Fitting a helical minibinder to a ricin B lectin domain protein

The site posed a problem of covering a long, uneven, largely nonpolar surface. On this ricin B lectin domain-containing protein from Pleistophoridae, it ran from strands and loops across to a helical region, with polar groups scattered among the hydrocarbon. Burying nonpolar surface generally helps binding, while burying an unpaired polar group carries a cost. All structures and binding changes here came from a prediction model, and none was measured in the lab.

Target sequence: MFVYLVSLLAFRFQLKRIDRDTYIGQSNGNITFVDPDEADIFELENTDHPNEDFVMVRSKDNKVWDISGNATKLIYWSDRHGKVNQRFTLLERPQGHVKVVSDMKLCITFDQSANNFVRAPCDDNNPHQLFDFVGVESESQPEGVVVEESKLNALKMAASNCPEIRDMLGMEFIMGV

Starting binder, 64 residues: PTLSMAYHQAELVRLQEIKIDIGVEIGALMKSGGSDEAIEAKINELRPYAKEFKRVSDELEAEM

Predicted starting complex, target first:
Amino acid sequence: MFVYLVSLLAFRFQLKRIDRDTYIGQSNGNITFVDPDEADIFELENTDHPNEDFVMVRSKDNKVWDISGNATKLIYWSDRHGKVNQRFTLLERPQGHVKVVSDMKLCITFDQSANNFVRAPCDDNNPHQLFDFVGVESESQPEGVVVEESKLNALKMAASNCPEIRDMLGMEFIMGV
Amino acid sequence: PTLSMAYHQAELVRLQEIKIDIGVEIGALMKSGGSDEAIEAKINELRPYAKEFKRVSDELEAEM
Repeated sequence: MFVYLVSLLAFRFQLKRIDRDTYIGQSNGNITFVDPDEADIFELENTDHPNEDFVMVRSKDNKVWDISGNATKLIYWSDRHGKVNQRFTLLERPQGHVKVVSDMKLCITFDQSANNFVRAPCDDNNPHQLFDFVGVESESQPEGVVVEESKLNALKMAASNCPEIRDMLGMEFIMGV
Repeated sequence: PTLSMAYHQAELVRLQEIKIDIGVEIGALMKSGGSDEAIEAKINELRPYAKEFKRVSDELEAEM
């Protein structure tokens, strides 16, 4: 059994190629630009290291962006660990574009000849390093923090004994359970 | 949604997970017969996260 402690909207987005109607997605095992109906949908997840960048989570299967081994190649990976090769920052640039910075201050860059994404030195004049952030507002759905059943009993104990704790935890919905 | 809204949302999820973890510790202390002083110390740990959660939530709502 799980409990929604806060009703949070999931803010999902796509990354669009500038000046073209193609999006970051997966084709033939590569992260690359794909047609709109094949676009991947992402969510940002903080790491458990304070003041760190974000993990890029693909909504449909929770695979994450990862820089493979000693390679520069961007891949999807199933084991989310939030270490440096899974940390990214999205930074706004003029005209509303965004760039994606990985560790070592390298930027996520489309490699047209290999048809994939790699890390490369950041260059704000390189259109292969610029994307449009496209929100998926019409597809928003409630999302809460999922709590294991064993932890739920402890949370009920805390919330039942103190209204201040109940309010701070946002547990009004579950006090009647 | 904007990039800023997505950043705020990610922070709200992070803060909520921290709040839940502290809440679990408080409940465990109450169940095991922990002292009032130990319980109050954990409540004090919770308060700044609850305050920050509200602040970030208010900022996100203002952007919407």

The binder's first helix ran along the site, from the target's F11, L44 and F54, past V145, to A158 and I165. Its second helix met the target around M168. Each step applied a set of edits to the incumbent, the best design so far, and was judged against it.

Step 1 made Q9->V, A10->D and K31->R, and was predicted to impair binding severely. Valine kept contact with the target's F11 but could not reproduce glutamine's hydrogen bond to the backbone of target L9. Aspartate added a hydrogen bond to target N46, yet lost L44 and put a charge beside F54, probably a poor exchange. Arginine reached target M157. The starting design remained the incumbent.

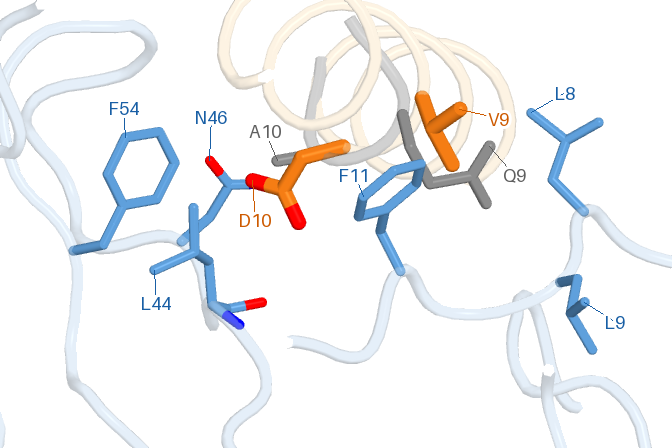
A10->D and Q9->V near target L9, F11, L44, N46 and F54, with old side chains gray, new ones orange and target residues blue. Here and below, any dashes link polar atoms that lie close in one sampled model; the description keeps to bonds found in a majority of the models.

In step 2, I26->E, A28->T and A50->L gave a design expected to be a weaker binder. Isoleucine had touched the target's A158 and I165, whereas glutamate kept only A158, plausibly a poor place for a carboxylate. Leucine added target E164, and position 28 stayed peripheral. The binder's Q16 and K19 also lost their hydrogen bonds to the target backbone. The edits were dropped.

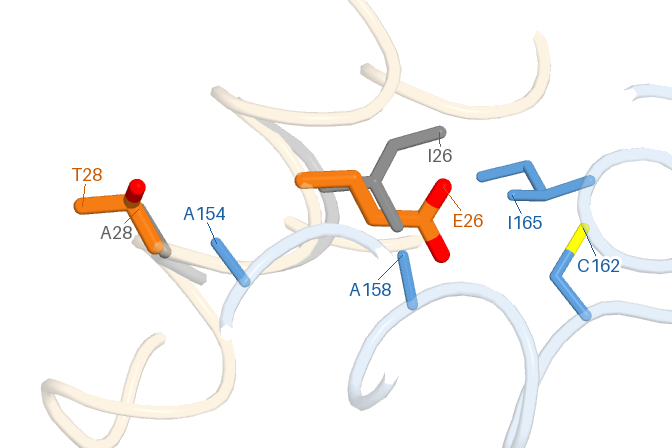
I26->E and A28->T beside target A154, A158 and I165.

Step 3 combined K19->Y, G23->Y and V24->L, and was far inferior by the score. Y23 reached the target's L5, V147 and L155, but the binder shifted, suggesting that the ring did not fit where glycine had been. Y19 lacked lysine's hydrogen bond to the backbone of target M168, and L24 had only glancing contacts. None was kept.

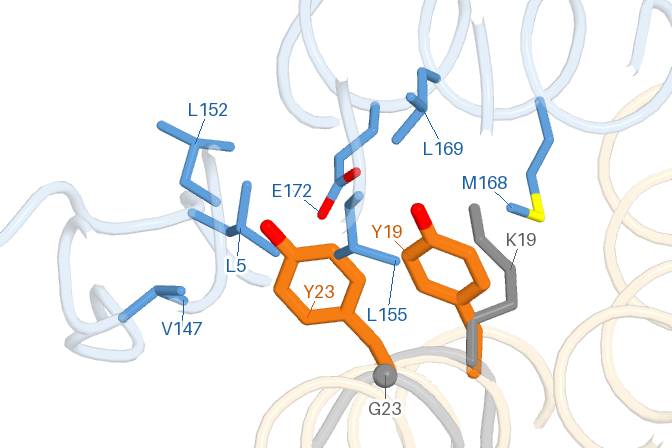
G23->Y and K19->Y near target L5, V147, L155 and M168, with the old binder laid onto the new pose.

With A6->V, A10->L and V13->F, step 4 was predicted to improve binding. Valine settled against the target's L44. Leucine retained alanine's contacts with target L44 and F54 and the backbone hydrogen bond to N46, and spread over E45 and N46. Phenylalanine covered target L8, E143 and G144, where valine had only grazed L8. Fuller nonpolar coverage probably helped, though the credit could not be divided. This became the incumbent.

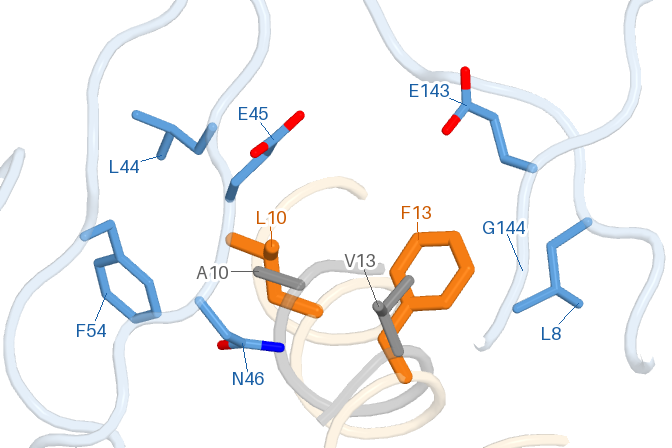
A10->L and V13->F among target L8, L44, N46, F54, E143 and G144.

Step 5 introduced G27->A, P48->A and M64->Q, and the result was more likely to bind, by the model. Alanine's methyl group rested on the target's A154, which glycine had only skimmed. Position 48 made no lasting target contact, and Q64 merely brushed target F11. Alanine suits a helix better than glycine or proline, so steadier helices may also have contributed. All three edits were carried forward.

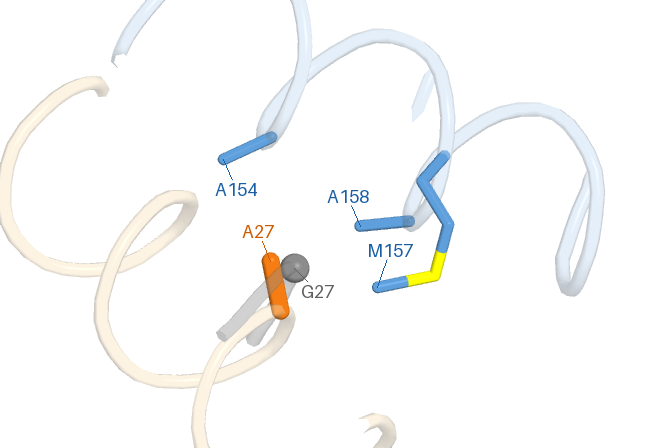
G27->A facing target A154, M157 and A158.

L12->I, I26->Y and L60->I, in step 6, were predicted to impair binding. Each added a target contact: I12 with L8, Y26 with A158 and I60 with F11. However, the binder's M30 lost its hold on target M157, A158 and N161. The tyrosine, one helical turn away, may have displaced it. The incumbent stayed.

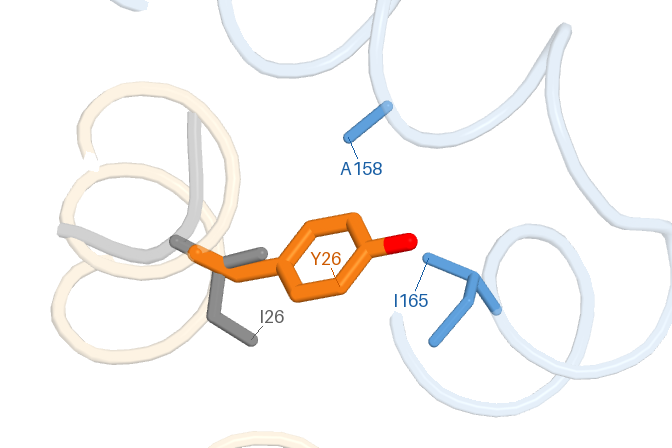
I26->Y next to target A158 and I165.

Step 7 tried L10->A, A27->G and S57->D, and was inferior by the score. A10 kept its backbone hydrogen bond and its contact with target F54, but no longer covered L44, E45 or N46. Glycine loosened the contact with target A154, while position 57 remained off the interface. The lost coverage was a plausible cause, and the edits were discarded.

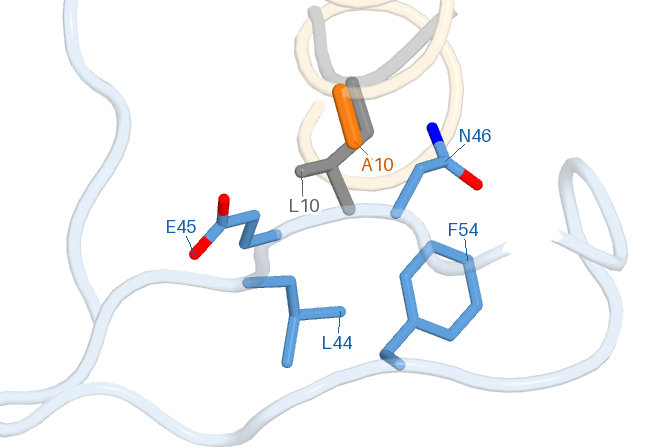
L10->A beside target L44, E45, N46 and F54.

Step 8, with P1->M, A27->L and Q64->L, was expected to be a much weaker binder. M1 added the target's F133, and L64 made no stable contact. L27 extended to target M157, but the binder's M30 lost M157 and A158, and its I26 lost I165. Leucine may have crowded its neighbors off the target. Nothing was carried forward.

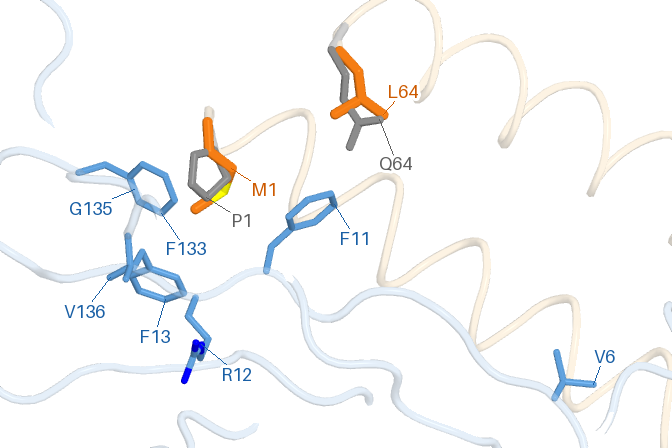
P1->M and Q64->L near target F11, F133 and G135.

The edits of step 9 were M5->H, M30->E and F53->M, which left the design far less likely to bind, by the model. Histidine still lay against the target's F11. Glutamate traded methionine's packing across target M157, A158 and N161 for a hydrogen bond to N161, probably too little to pay for the uncovered surface. M53 also gave up phenylalanine's contact with target F173. The incumbent was unchanged.

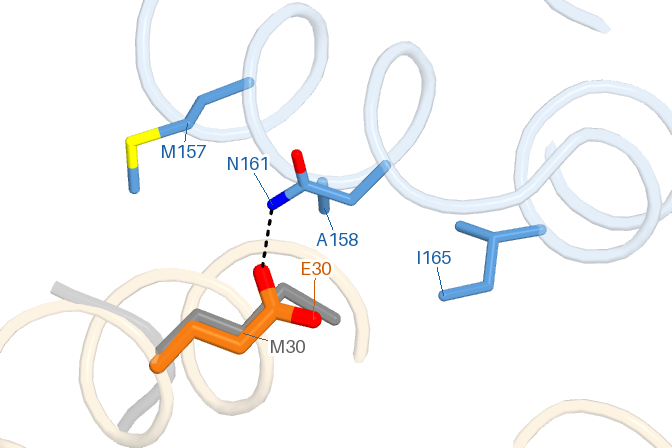
M30->E facing target M157, A158 and N161.

Step 10 made G34->A, I43->L and F53->W, and was superior by the score. Leucine touched the target's I165, as isoleucine had. Neither A34 nor W53 held a target contact, so the contact with target F173 was lost. Elsewhere, binder Q9 gained target L8 and binder I20 regained target L5, while K19 and L46 of the binder lost target L169. These contacts did not clearly explain the gain. The design became the incumbent.

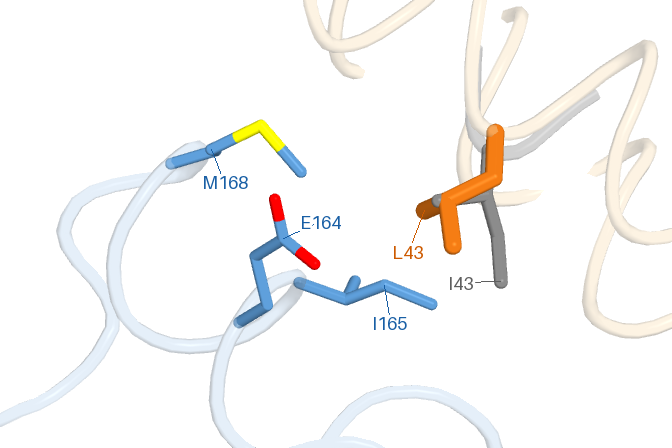
I43->L beside target E164, I165 and M168.

In step 11, L10->A, F13->Y and L60->P were predicted to impair binding greatly. Alanine again uncovered the target's L44, E45 and N46. Tyrosine lay on target G144 and V145, leaving L8 and E143. Proline lost target F11 and, lacking a backbone NH, may have disturbed the second helix. The edits were set aside.

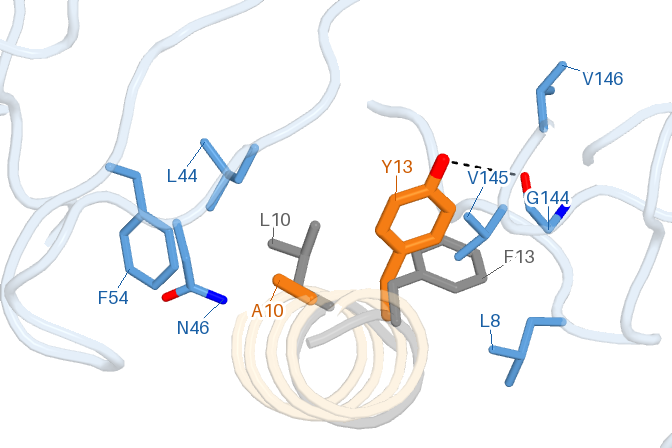
F13->Y and L10->A near target L8, L44, F54, G144 and V145.

Step 12 brought M5->E, D21->Y and G23->L, and was far inferior by the score. Glutamate placed a charge against the target's F11, and tyrosine exchanged a salt bridge with target K151 for contact with V145. L23 reached target L155 and I165, but binder Q16 and K19 lost their hydrogen bonds to the target backbone. As in step 3, bulk at position 23 may have interfered with seating the helix. The incumbent stood.

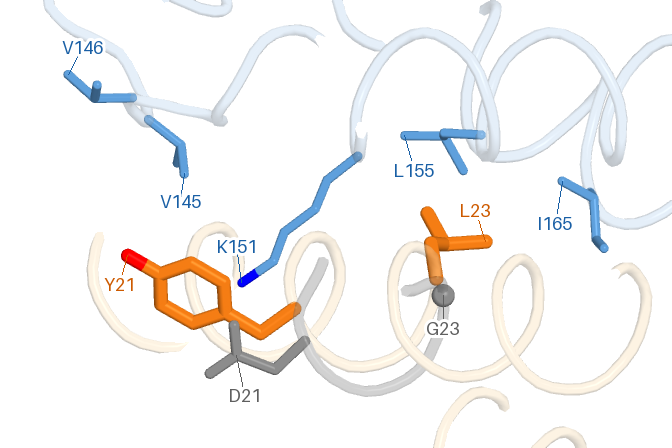
G23->L and D21->Y among target V145, K151, L155 and I165.

F13->N, A27->G and L43->I made up step 13, whose design was expected to be a weaker binder. Asparagine kept the target's L8 but left E143 and G144. It formed a hydrogen bond to the backbone of target L9, while binder Q9 lost its own, suggesting a swap with little net benefit. Glycine again slackened the contact with target A154, and I43 still met target I165. None was retained.

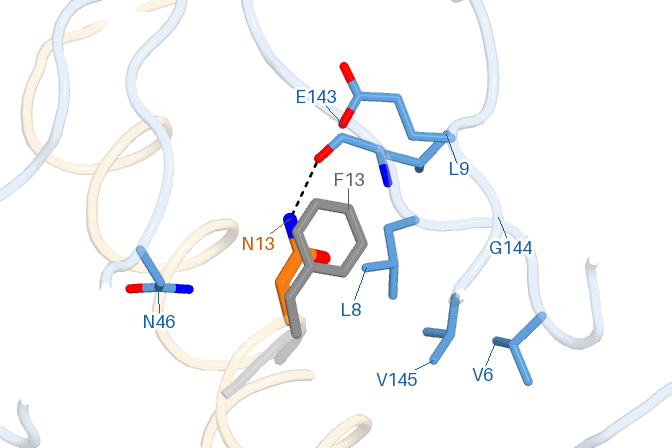
F13->N near target L8, L9, E143 and G144.

Step 14 applied L3->R, V6->I and M30->T, and was less likely to bind, by the model. Arginine added target E92 and a hydrogen bond to the backbone of target L90. Isoleucine extended from target L44 to F11, F13 and F133. The short threonine, however, lost all of methionine's contacts, which may have outweighed those additions. The edits were dropped.

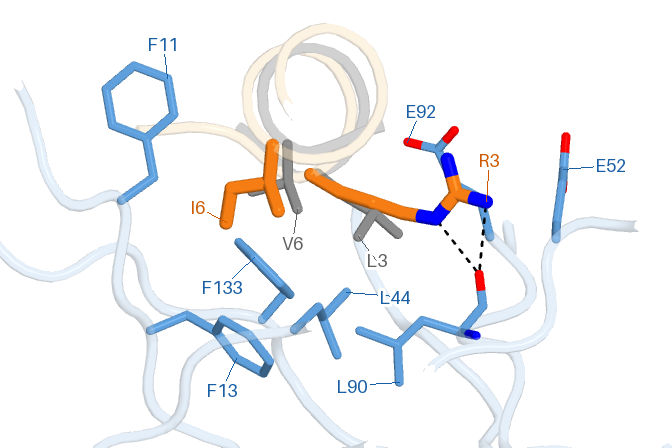
L3->R and V6->I among target F11, L44, L90, E92 and F133.

In step 15, L10->M, K19->S and I20->E were predicted to impair binding. Methionine reproduced leucine's contacts, but serine lost the hydrogen bond to the backbone of target M168. Glutamate withdrew from the target's L5, V145 and V147, a nonpolar patch unlikely to welcome a charge. The binder shifted, and its F13 left target E143 and G144. The incumbent was kept.

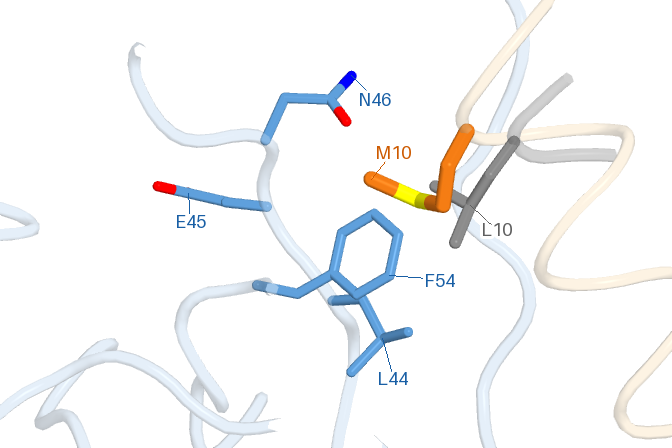
L10->M beside target L44, E45, N46 and F54.

Step 16 made E11->Q, Q16->Y and A27->Y, giving what was expected to be a much weaker binder. Position 11 had little contact before or after. Y16 preserved glutamine's contacts and added packing against target L169. Y27 reached target M157, but binder M30 lost that residue, echoing step 8, and binder I20 lost target V145. Crowding by the rings was a possible cause. These edits were not kept.

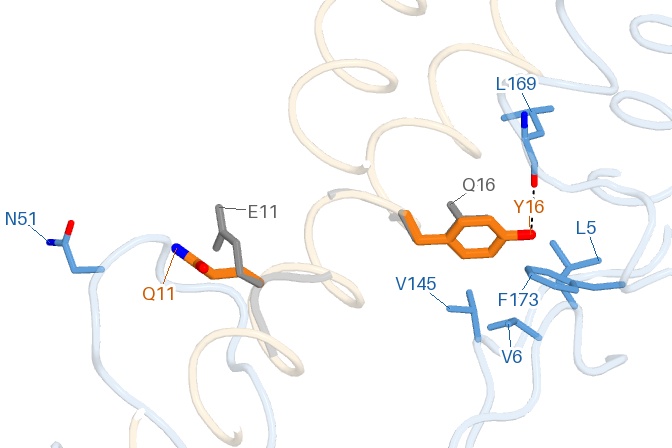
Q16->Y and E11->Q near target V6, N51, V145 and L169.

Step 17 combined F13->N, A27->G and L43->A, and was inferior by the score. N13 and G27 behaved as in step 13, giving up packing against the target's E143, G144 and A154. Alanine also lost target I165 and only grazed M168. Both steps fell short whether or not position 43 reached I165, which pointed toward the edits they shared. The incumbent was unchanged.

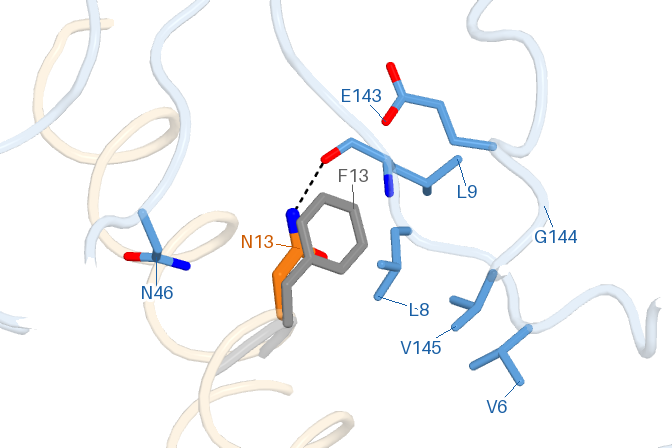
F13->N with target L8, L9, E143, G144 and V145.

The best design overall came from step 10 and carried A6->V, A10->L, V13->F, G27->A, G34->A, I43->L, P48->A, F53->W and M64->Q. It was expected to be a much stronger binder than the start, and its interface was predicted with confidence.

Final binder: PTLSMVYHQLELFRLQEIKIDIGVEIAALMKSGASDEAIEAKLNELRAYAKEWKRVSDELEAEQ

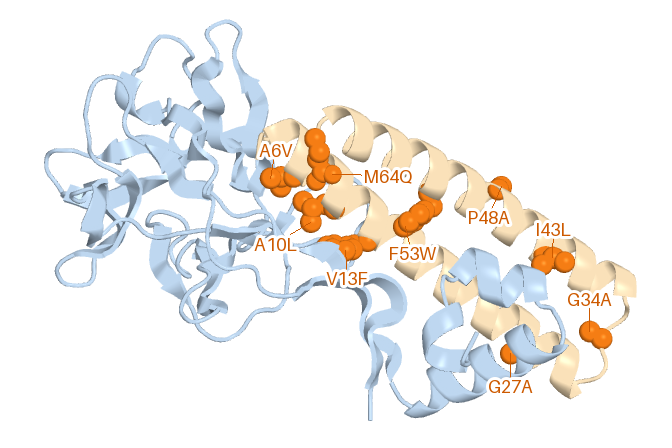
The whole final complex, with the target pale blue, the binder pale orange and side chains that differ from the start as orange spheres.

Since edits always came in groups, the preferences at individual positions were inferences. On the target's strands, the predictions favored nonpolar coverage: binder V6 against L44, a leucine at 10 across L44 and F54, phenylalanine at 13 over L8, E143 and G144, and isoleucine at 20 on L5, V145 and V147. Binder L3 and Y7 stayed in contact nearby throughout the accepted designs. On the target's helices, they favored glycine at 23, alanine at 27 against A154, a long nonpolar methionine at 30 across M157, A158 and N161, and aliphatic side chains at 26 and 43 against I165.

The favored designs also held polar links from binder Q9, Q16 and K19 to the target backbone, and the best had salt bridges from binder D21 to target K151 and from binder R47 to target E164. The predictions disfavored designs with acidic side chains at 5, 10, 20, 26 or 30, bulky ones at 23 or 27, a ring at 26, or shorter ones at 10, 13 or 30. Above all, they favored filling open nonpolar surface without dislodging the neighboring residues already seated on the target.